# Mutating a nanobody against a Pseudoalteromonas DUF306 domain-containing protein

Target sequence: MAMVLALSGCASTDEQLADAAKYHDWLLMSVDGQDVRHHQASLSFIDALQLNGFSGCNDFFAASNIREQRLEVTNLGMTYKQCNAALTGTEQALLVTLKSAPIVRLGERQMTLSGEHVLTFKRTTP

Starting nanobody (VHH): DVQLVESGGGLVQPGGSLRLSCAASESIFSARFMAWYRQGPGEQRELVAVINRAGMSNYADSVKGRFTISRDNAKNMVYLLMSNLRPEDTAVYYCNRNGRDPWGQGTQVTVSS

In silico complex, binder last:
Amino acid sequence: MAMVLALSGCASTDEQLADAAKYHDWLLMSVDGQDVRHHQASLSFIDALQLNGFSGCNDFFAASNIREQRLEVTNLGMTYKQCNAALTGTEQALLVTLKSAPIVRLGERQMTLSGEHVLTFKRTTP
Amino acid sequence: DVQLVESGGGLVQPGGSLRLSCAASESIFSARFMAWYRQGPGEQRELVAVINRAGMSNYADSVKGRFTISRDNAKNMVYLLMSNLRPEDTAVYYCNRNGRDPWGQGTQVTVSS
Repeated sequence: MAMVLALSGCASTDEQLADAAKYHDWLLMSVDGQDVRHHQASLSFIDALQLNGFSGCNDFFAASNIREQRLEVTNLGMTYKQCNAALTGTEQALLVTLKSAPIVRLGERQMTLSGEHVLTFKRTTP
Repeated sequence: DVQLVESGGGLVQPGGSLRLSCAASESIFSARFMAWYRQGPGEQRELVAVINRAGMSNYADSVKGRFTISRDNAKNMVYLLMSNLRPEDTAVYYCNRNGRDPWGQGTQVTVSS
């Protein structure tokens, strides 16, 4: 298959992933298959893949980029509220995974980040 | 049933300052992020600054060190303090939550001697 032709006018795979992720709110549905929807953790990406999120406990932001289908997260800053063990567990799983350059997979309304943990997100409407 | 209303724009000389204000409905303001965008003549809208609910902020390189975004959660207001303005900052400025509808009318900033 002509991967060389991907440079001749089509957006790269990384570019397609970035475009699909931007301008939506992504609600965290599961961590390693365990339902955590009620913790209300979420991510959003805007221009230049600036990442803004809520861990279920703390607000955070970071720079991000997609390279070789991995989400690279740098300069992560966050609040330092203390929450219960369930929320702290979700927060830790989310942050550790974001820092592990997870593989990004996008379906129509679903995003999966596969790194230290497997995180599944659903796009909220719109 | 609500709106984004930008204000505070105007004509200013290079090196001057302006403070933009954005009044947002409670439903828009409750989003985790608010942002300022700008669109110059013939240009696409570009992100200028972003601020989350906790007050953490980030900026486009072209304005870093000159612009400050802030928010007042009690008043549902977002501000952009612009200092040391340059002619290339001339644009219509918009506040928005995530680069998505709805958009306000914007407020014109013109930097000219």

The site on this DUF306 protein includes strand residues Ser44, Ile46, Asn52 to Phe54 and Asp59 to Phe61, along with loop residues such as Tyr23, Asp25, Asp47, Met78 and Thr79. Numbering is sequential along each chain and follows no antibody scheme.

All structures and outcomes here are model predictions, not experimental results. Each round mutates the template, the best design so far, and is compared with it.

## Round 1: N52S

N52S, in CDR2, makes a far better predicted binder. The starting nanobody has no reliable placement on the target, whereas the variant docks with Ser52 against target Asp59, hydrogen-bonded to it. A small hydroxyl side chain seems well suited to this carboxylate. The variant becomes the template.

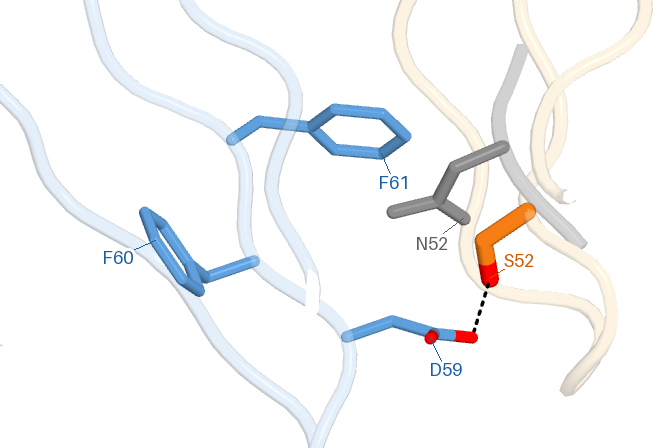
N52S near target Asp59, Phe60 and Phe61, with the old side chain gray, the new one orange and target residues blue. In every panel, a dashed line is a polar contact in that particular model; the text goes by what most predictions agree on, which may be fewer bonds.

## Round 2: F33W/S57T

With F33W in CDR1 and S57T in CDR2, predicted affinity is essentially unchanged. Phe33 lies against target Asn52, Gly53 and Phe61; Trp33 meets target Asn52, Phe60 and Phe61 and hydrogen-bonds to the Gly53 backbone. Binder position 57 only grazes Phe61 either way. Binder Met56 gains target Phe60 while binder Val50 loses Phe61, so gains and losses may cancel. The template stays.

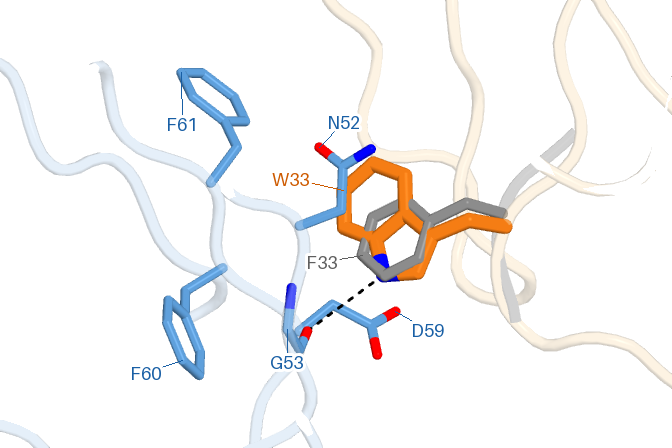
F33W with target Asn52, Gly53, Phe60 and Phe61.

## Round 3: R32I

The CDR1 mutation R32I ranks far worse. Arg32 rests on target Phe54 and forms a salt bridge with target Asp59, but with isoleucine no convincing complex emerges. A short, uncharged side chain cannot pair with the carboxylate, which probably explains the loss.

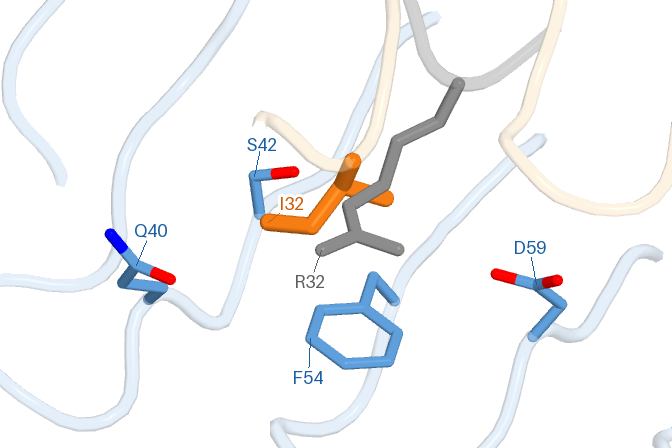
R32I with target Gln40, Ser42, Phe54 and Asp59.

## Round 4: F33Y

On introducing F33Y, predicted affinity decreases sharply. Phe33 fits against target Asn52, Gly53 and Phe61, yet the tyrosine variant cannot be placed reliably. The only addition is a hydroxyl at the ring tip, which this spot apparently accommodates poorly.

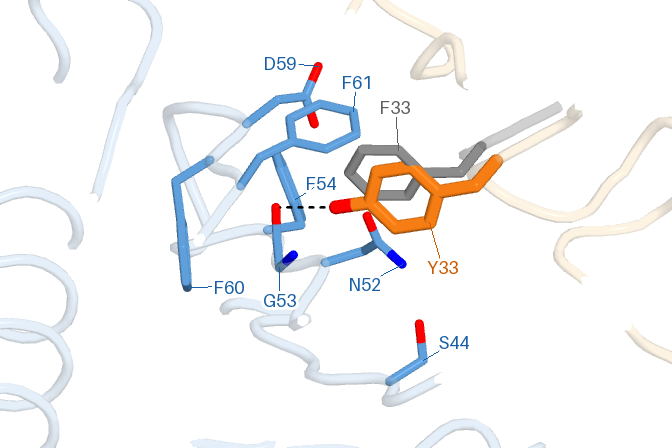
F33Y with target Ser44, Asn52, Gly53, Phe54 and Phe61.

## Round 5: N58G

N58G, in CDR2, is expected to give a weaker binder. Asn58 leans on target Phe61, which glycine hardly reaches. Losing that cover over the aromatic ring is a likely cost, and glycine may also loosen the backbone.

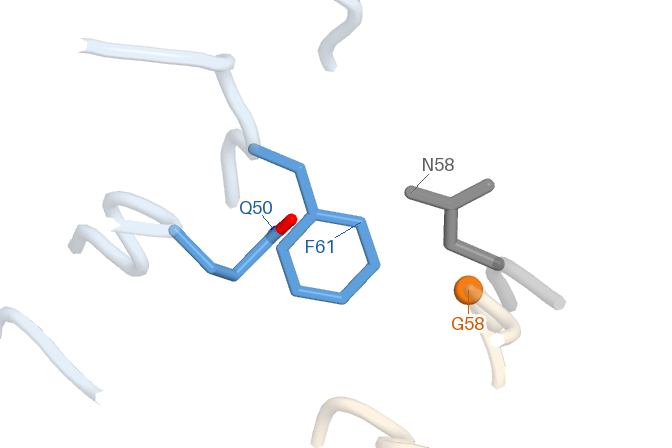
N58G with target Gln50 and Phe61.

## Round 6: F33T

The F33T variant is a much poorer predicted binder. Thr33 retains contact with target Asn52 but gives up Gly53 and Phe61. Threonine appears too small to span the neighbouring strands as a ring does.

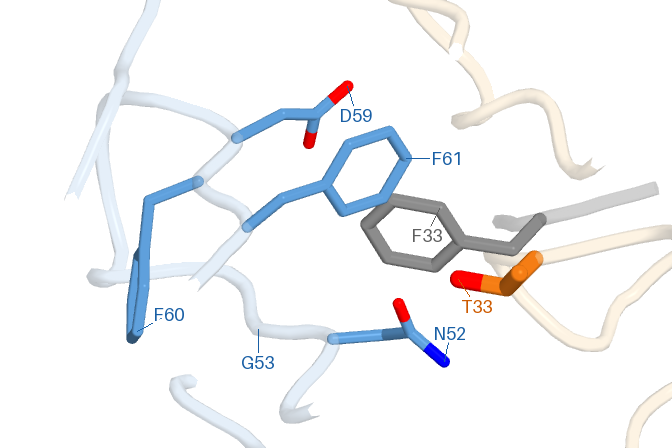
F33T with target Asn52, Gly53 and Phe61.

## Round 7: F33W/A54G

Pairing F33W with A54G in CDR2 increases predicted affinity. Trp33 keeps target Asn52 and Gly53, trades Phe61 for Phe60 and adds a hydrogen bond to the Gly53 backbone. Its indole NH offers a donor that phenylalanine lacks.

Binder Gly54 loses the backbone hydrogen bond that Ala54 makes to target Asp59. Binder Met56 gains target Asp59 and Phe60, while binder Val50 leaves Phe61. This round alone cannot divide the credit, and both mutations enter the template.

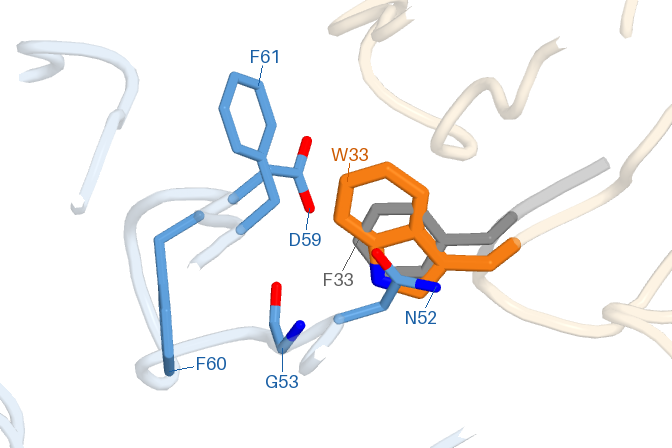
F33W with target Asn52, Gly53, Phe60 and Phe61.

## Round 8: W33F

The reversion W33F ranks worse. Phe33 returns from target Phe60 to Phe61 and cannot hydrogen-bond to Gly53. Binder Tyr37 loses its packing against target Asp47, and Met56 loses Phe60, although the earlier Val50 contact and position 54 backbone bond return. With Gly54 held constant, this isolates a benefit from tryptophan, plausibly its broad ring and donor together.

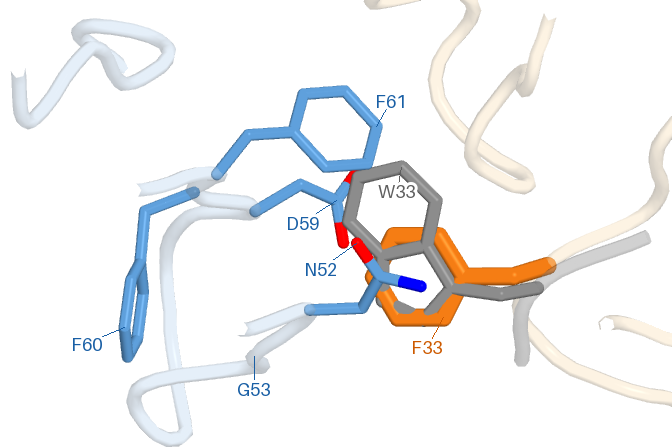
W33F with target Asn52, Gly53, Phe60 and Phe61.

## Round 9: W33F/S52N

W33F/S52N is expected to be a far weaker binder. It replaces both Trp33, bonded to target Gly53, and Ser52, bonded to target Asp59, and no dependable docking remains. Since W33F alone still docks, asparagine at binder position 52 probably adds to the damage.

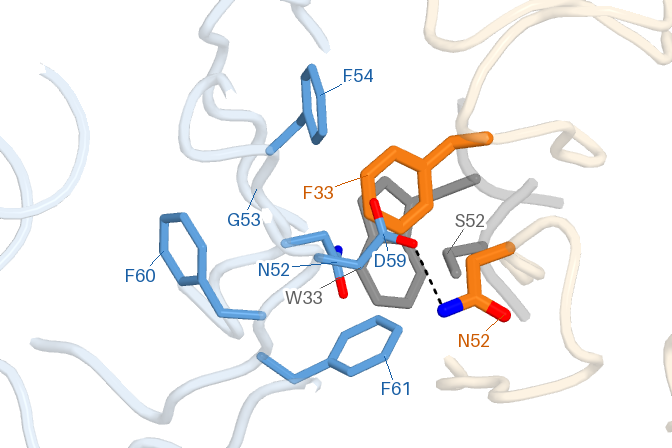
W33F/S52N with target Asn52, Gly53, Asp59 and Phe60.

## Round 10: S52L

Predicted affinity decreases steeply with S52L. Leu52 touches target Asn52, Asp59, Phe60 and Phe61 but lacks serine's hydrogen bond to Asp59. Binder Tyr37 loses its hold on target Asp47, and binder Asn98 its hydrogen bond to target Ser44.

Trp33 gains target Ser44 and Gly54 bonds to Asp59, evidently without compensating. The larger side chain may shift the nanobody, buying local packing at the expense of polar contacts elsewhere.

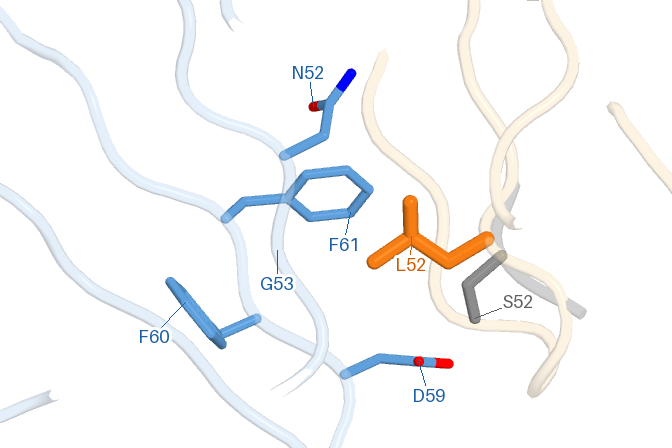
S52L with target Asn52, Asp59, Phe60 and Phe61.

## Round 11: G54K

G54K yields a poorer predicted binder. Gly54 only brushes target Asp59, whereas lysine brings a positive charge close to target Lys81. Binder Arg32 also loses its salt bridge to Asp59, and Trp33 its packing against target Gly53. Charge repulsion is a likely cause, despite the nearby aspartate.

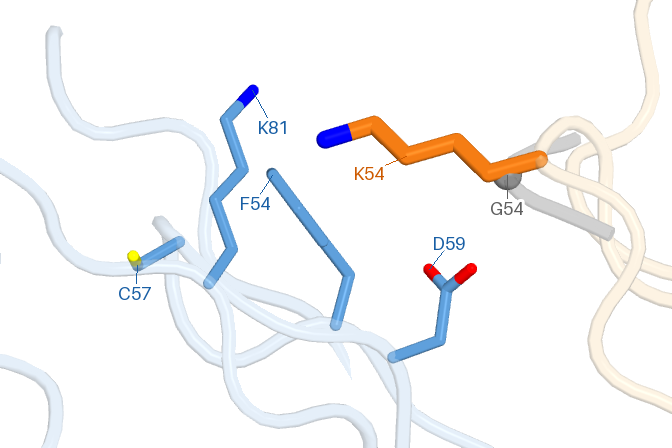
G54K with target Phe54, Cys57, Asp59 and Lys81.

## Round 12: W33Y

With W33Y, the design ranks far worse. Tyr33 hydrogen-bonds to the backbone of target Gly53 and Phe54 and exchanges Phe60 for Phe61, which binder Val50 also regains. However, binder Tyr37 loses both its hydrogen bond and its packing with target Asp47. Accommodating the new hydroxyl may disturb the wider interface, consistent with round 4.

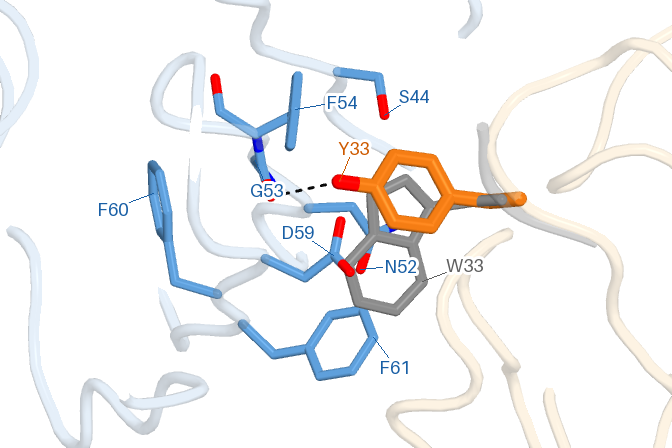
W33Y with target Asn52, Gly53, Phe54, Phe60 and Phe61.

## Round 13: S52Y/G54K

S52Y/G54K is a much poorer predicted binder. In the template both positions face target Asp59, with Ser52 supplying a hydrogen bond; the variant has no trustworthy binding geometry. G54K alone is unfavorable but still docks, so bulky Tyr52 probably compounds the problem.

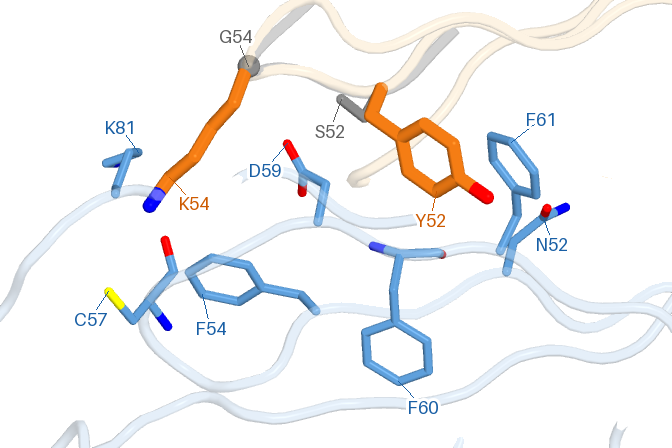
S52Y/G54K laid onto the earlier design's pose, with target Asp59, Phe60, Phe61 and Lys81.

## Round 14: M56L

M56L, in CDR2, is expected to give a stronger binder. Leu56 covers the same target residues as methionine: Asp59, Phe60, Phe61, Met78 and Thr79. Binder Gly54 gains a backbone hydrogen bond to Asp59, while Trp33 loses packing against target Gly53.

The contacts at position 56 do not explain the gain, though branched, less flexible leucine may settle more readily on this partly hydrophobic patch. The mutation joins the template.

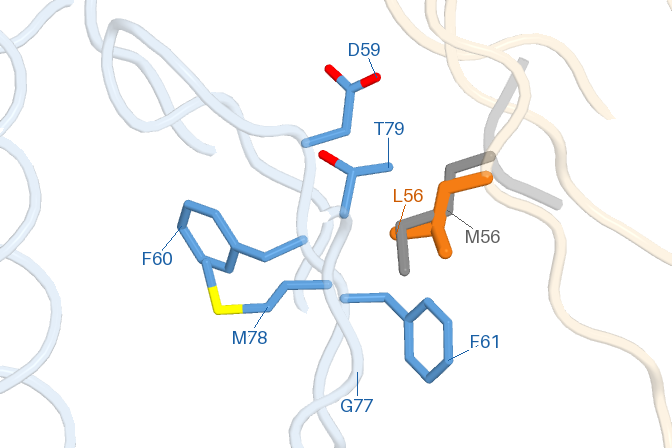
M56L with target Asp59, Phe60, Phe61, Met78 and Thr79.

## Round 15: S52N

S52N by itself causes a large decrease in predicted affinity. Without Ser52 bonded to target Asp59, the nanobody again lacks a reliable placement, mirroring round 1. Asparagine can donate hydrogen bonds too, so its greater size or different geometry is the likelier obstacle.

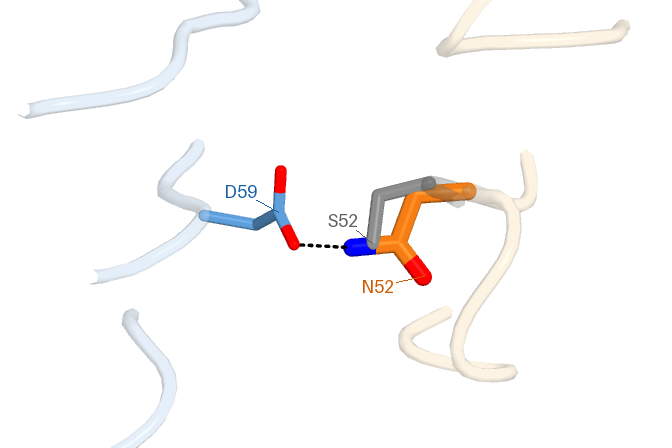
S52N with target Asp59.

## Round 16: S52T

The S52T variant ranks worse. Thr52 preserves the hydrogen bond to target Asp59 and adds contact with Phe61, but binder Arg32 loses its salt bridge. Trp33 now touches target Ser42, Ser44 and Gly53, giving up Phe60 and its Gly53 hydrogen bond. Even an extra methyl group seems enough to displace neighbouring interactions, and the template keeps serine.

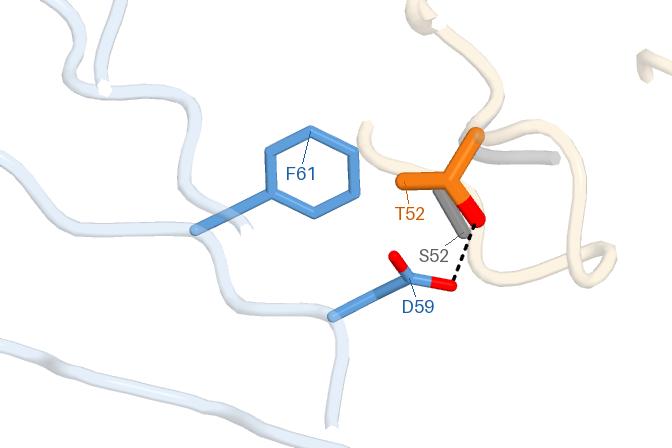
S52T with target Asp59 and Phe61.

## The resulting design

The best design comes from round 14 and carries F33W/N52S/A54G/M56L. It ranks far better than the start, and its interface is predicted with confidence.

Final sequence: DVQLVESGGGLVQPGGSLRLSCAASESIFSARWMAWYRQGPGEQRELVAVISRGGLSNYADSVKGRFTISRDNAKNMVYLLMSNLRPEDTAVYYCNRNGRDPWGQGTQVTVSS

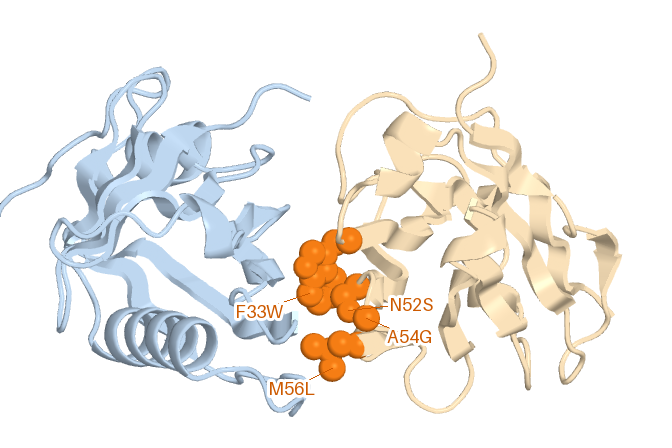
The whole final complex, with the target pale blue, the binder pale orange and side chains that differ from the start as orange spheres.

## What this target wants

The predictions favor a binder that surrounds target Asp59 with a salt bridge from Arg32, a small hydroxyl from Ser52 and a backbone hydrogen bond from Gly54, though glycine's own benefit is not isolated. Around target Phe60 and Phe61, they favor tryptophan at binder position 33, which also bonds to the Gly53 backbone, leucine at 56, and asparagine over glycine at 58.

Other modelled contacts are untested by mutation. Framework Tyr37 and Leu47 meet target Asp47 and Ile46, respectively. In CDR3, Asn98 hydrogen-bonds to target Ser44 and Asn52, while Arg100 engages target Tyr23 and forms a salt bridge with Asp25.

On the binder, the predictions disfavor every tested side chain larger than serine at 52, tyrosine or threonine at 33, isoleucine in place of the charge at 32, and lysine at 54 near target Lys81. They favor preserving the surrounding polar network over adding local contacts that disrupt it.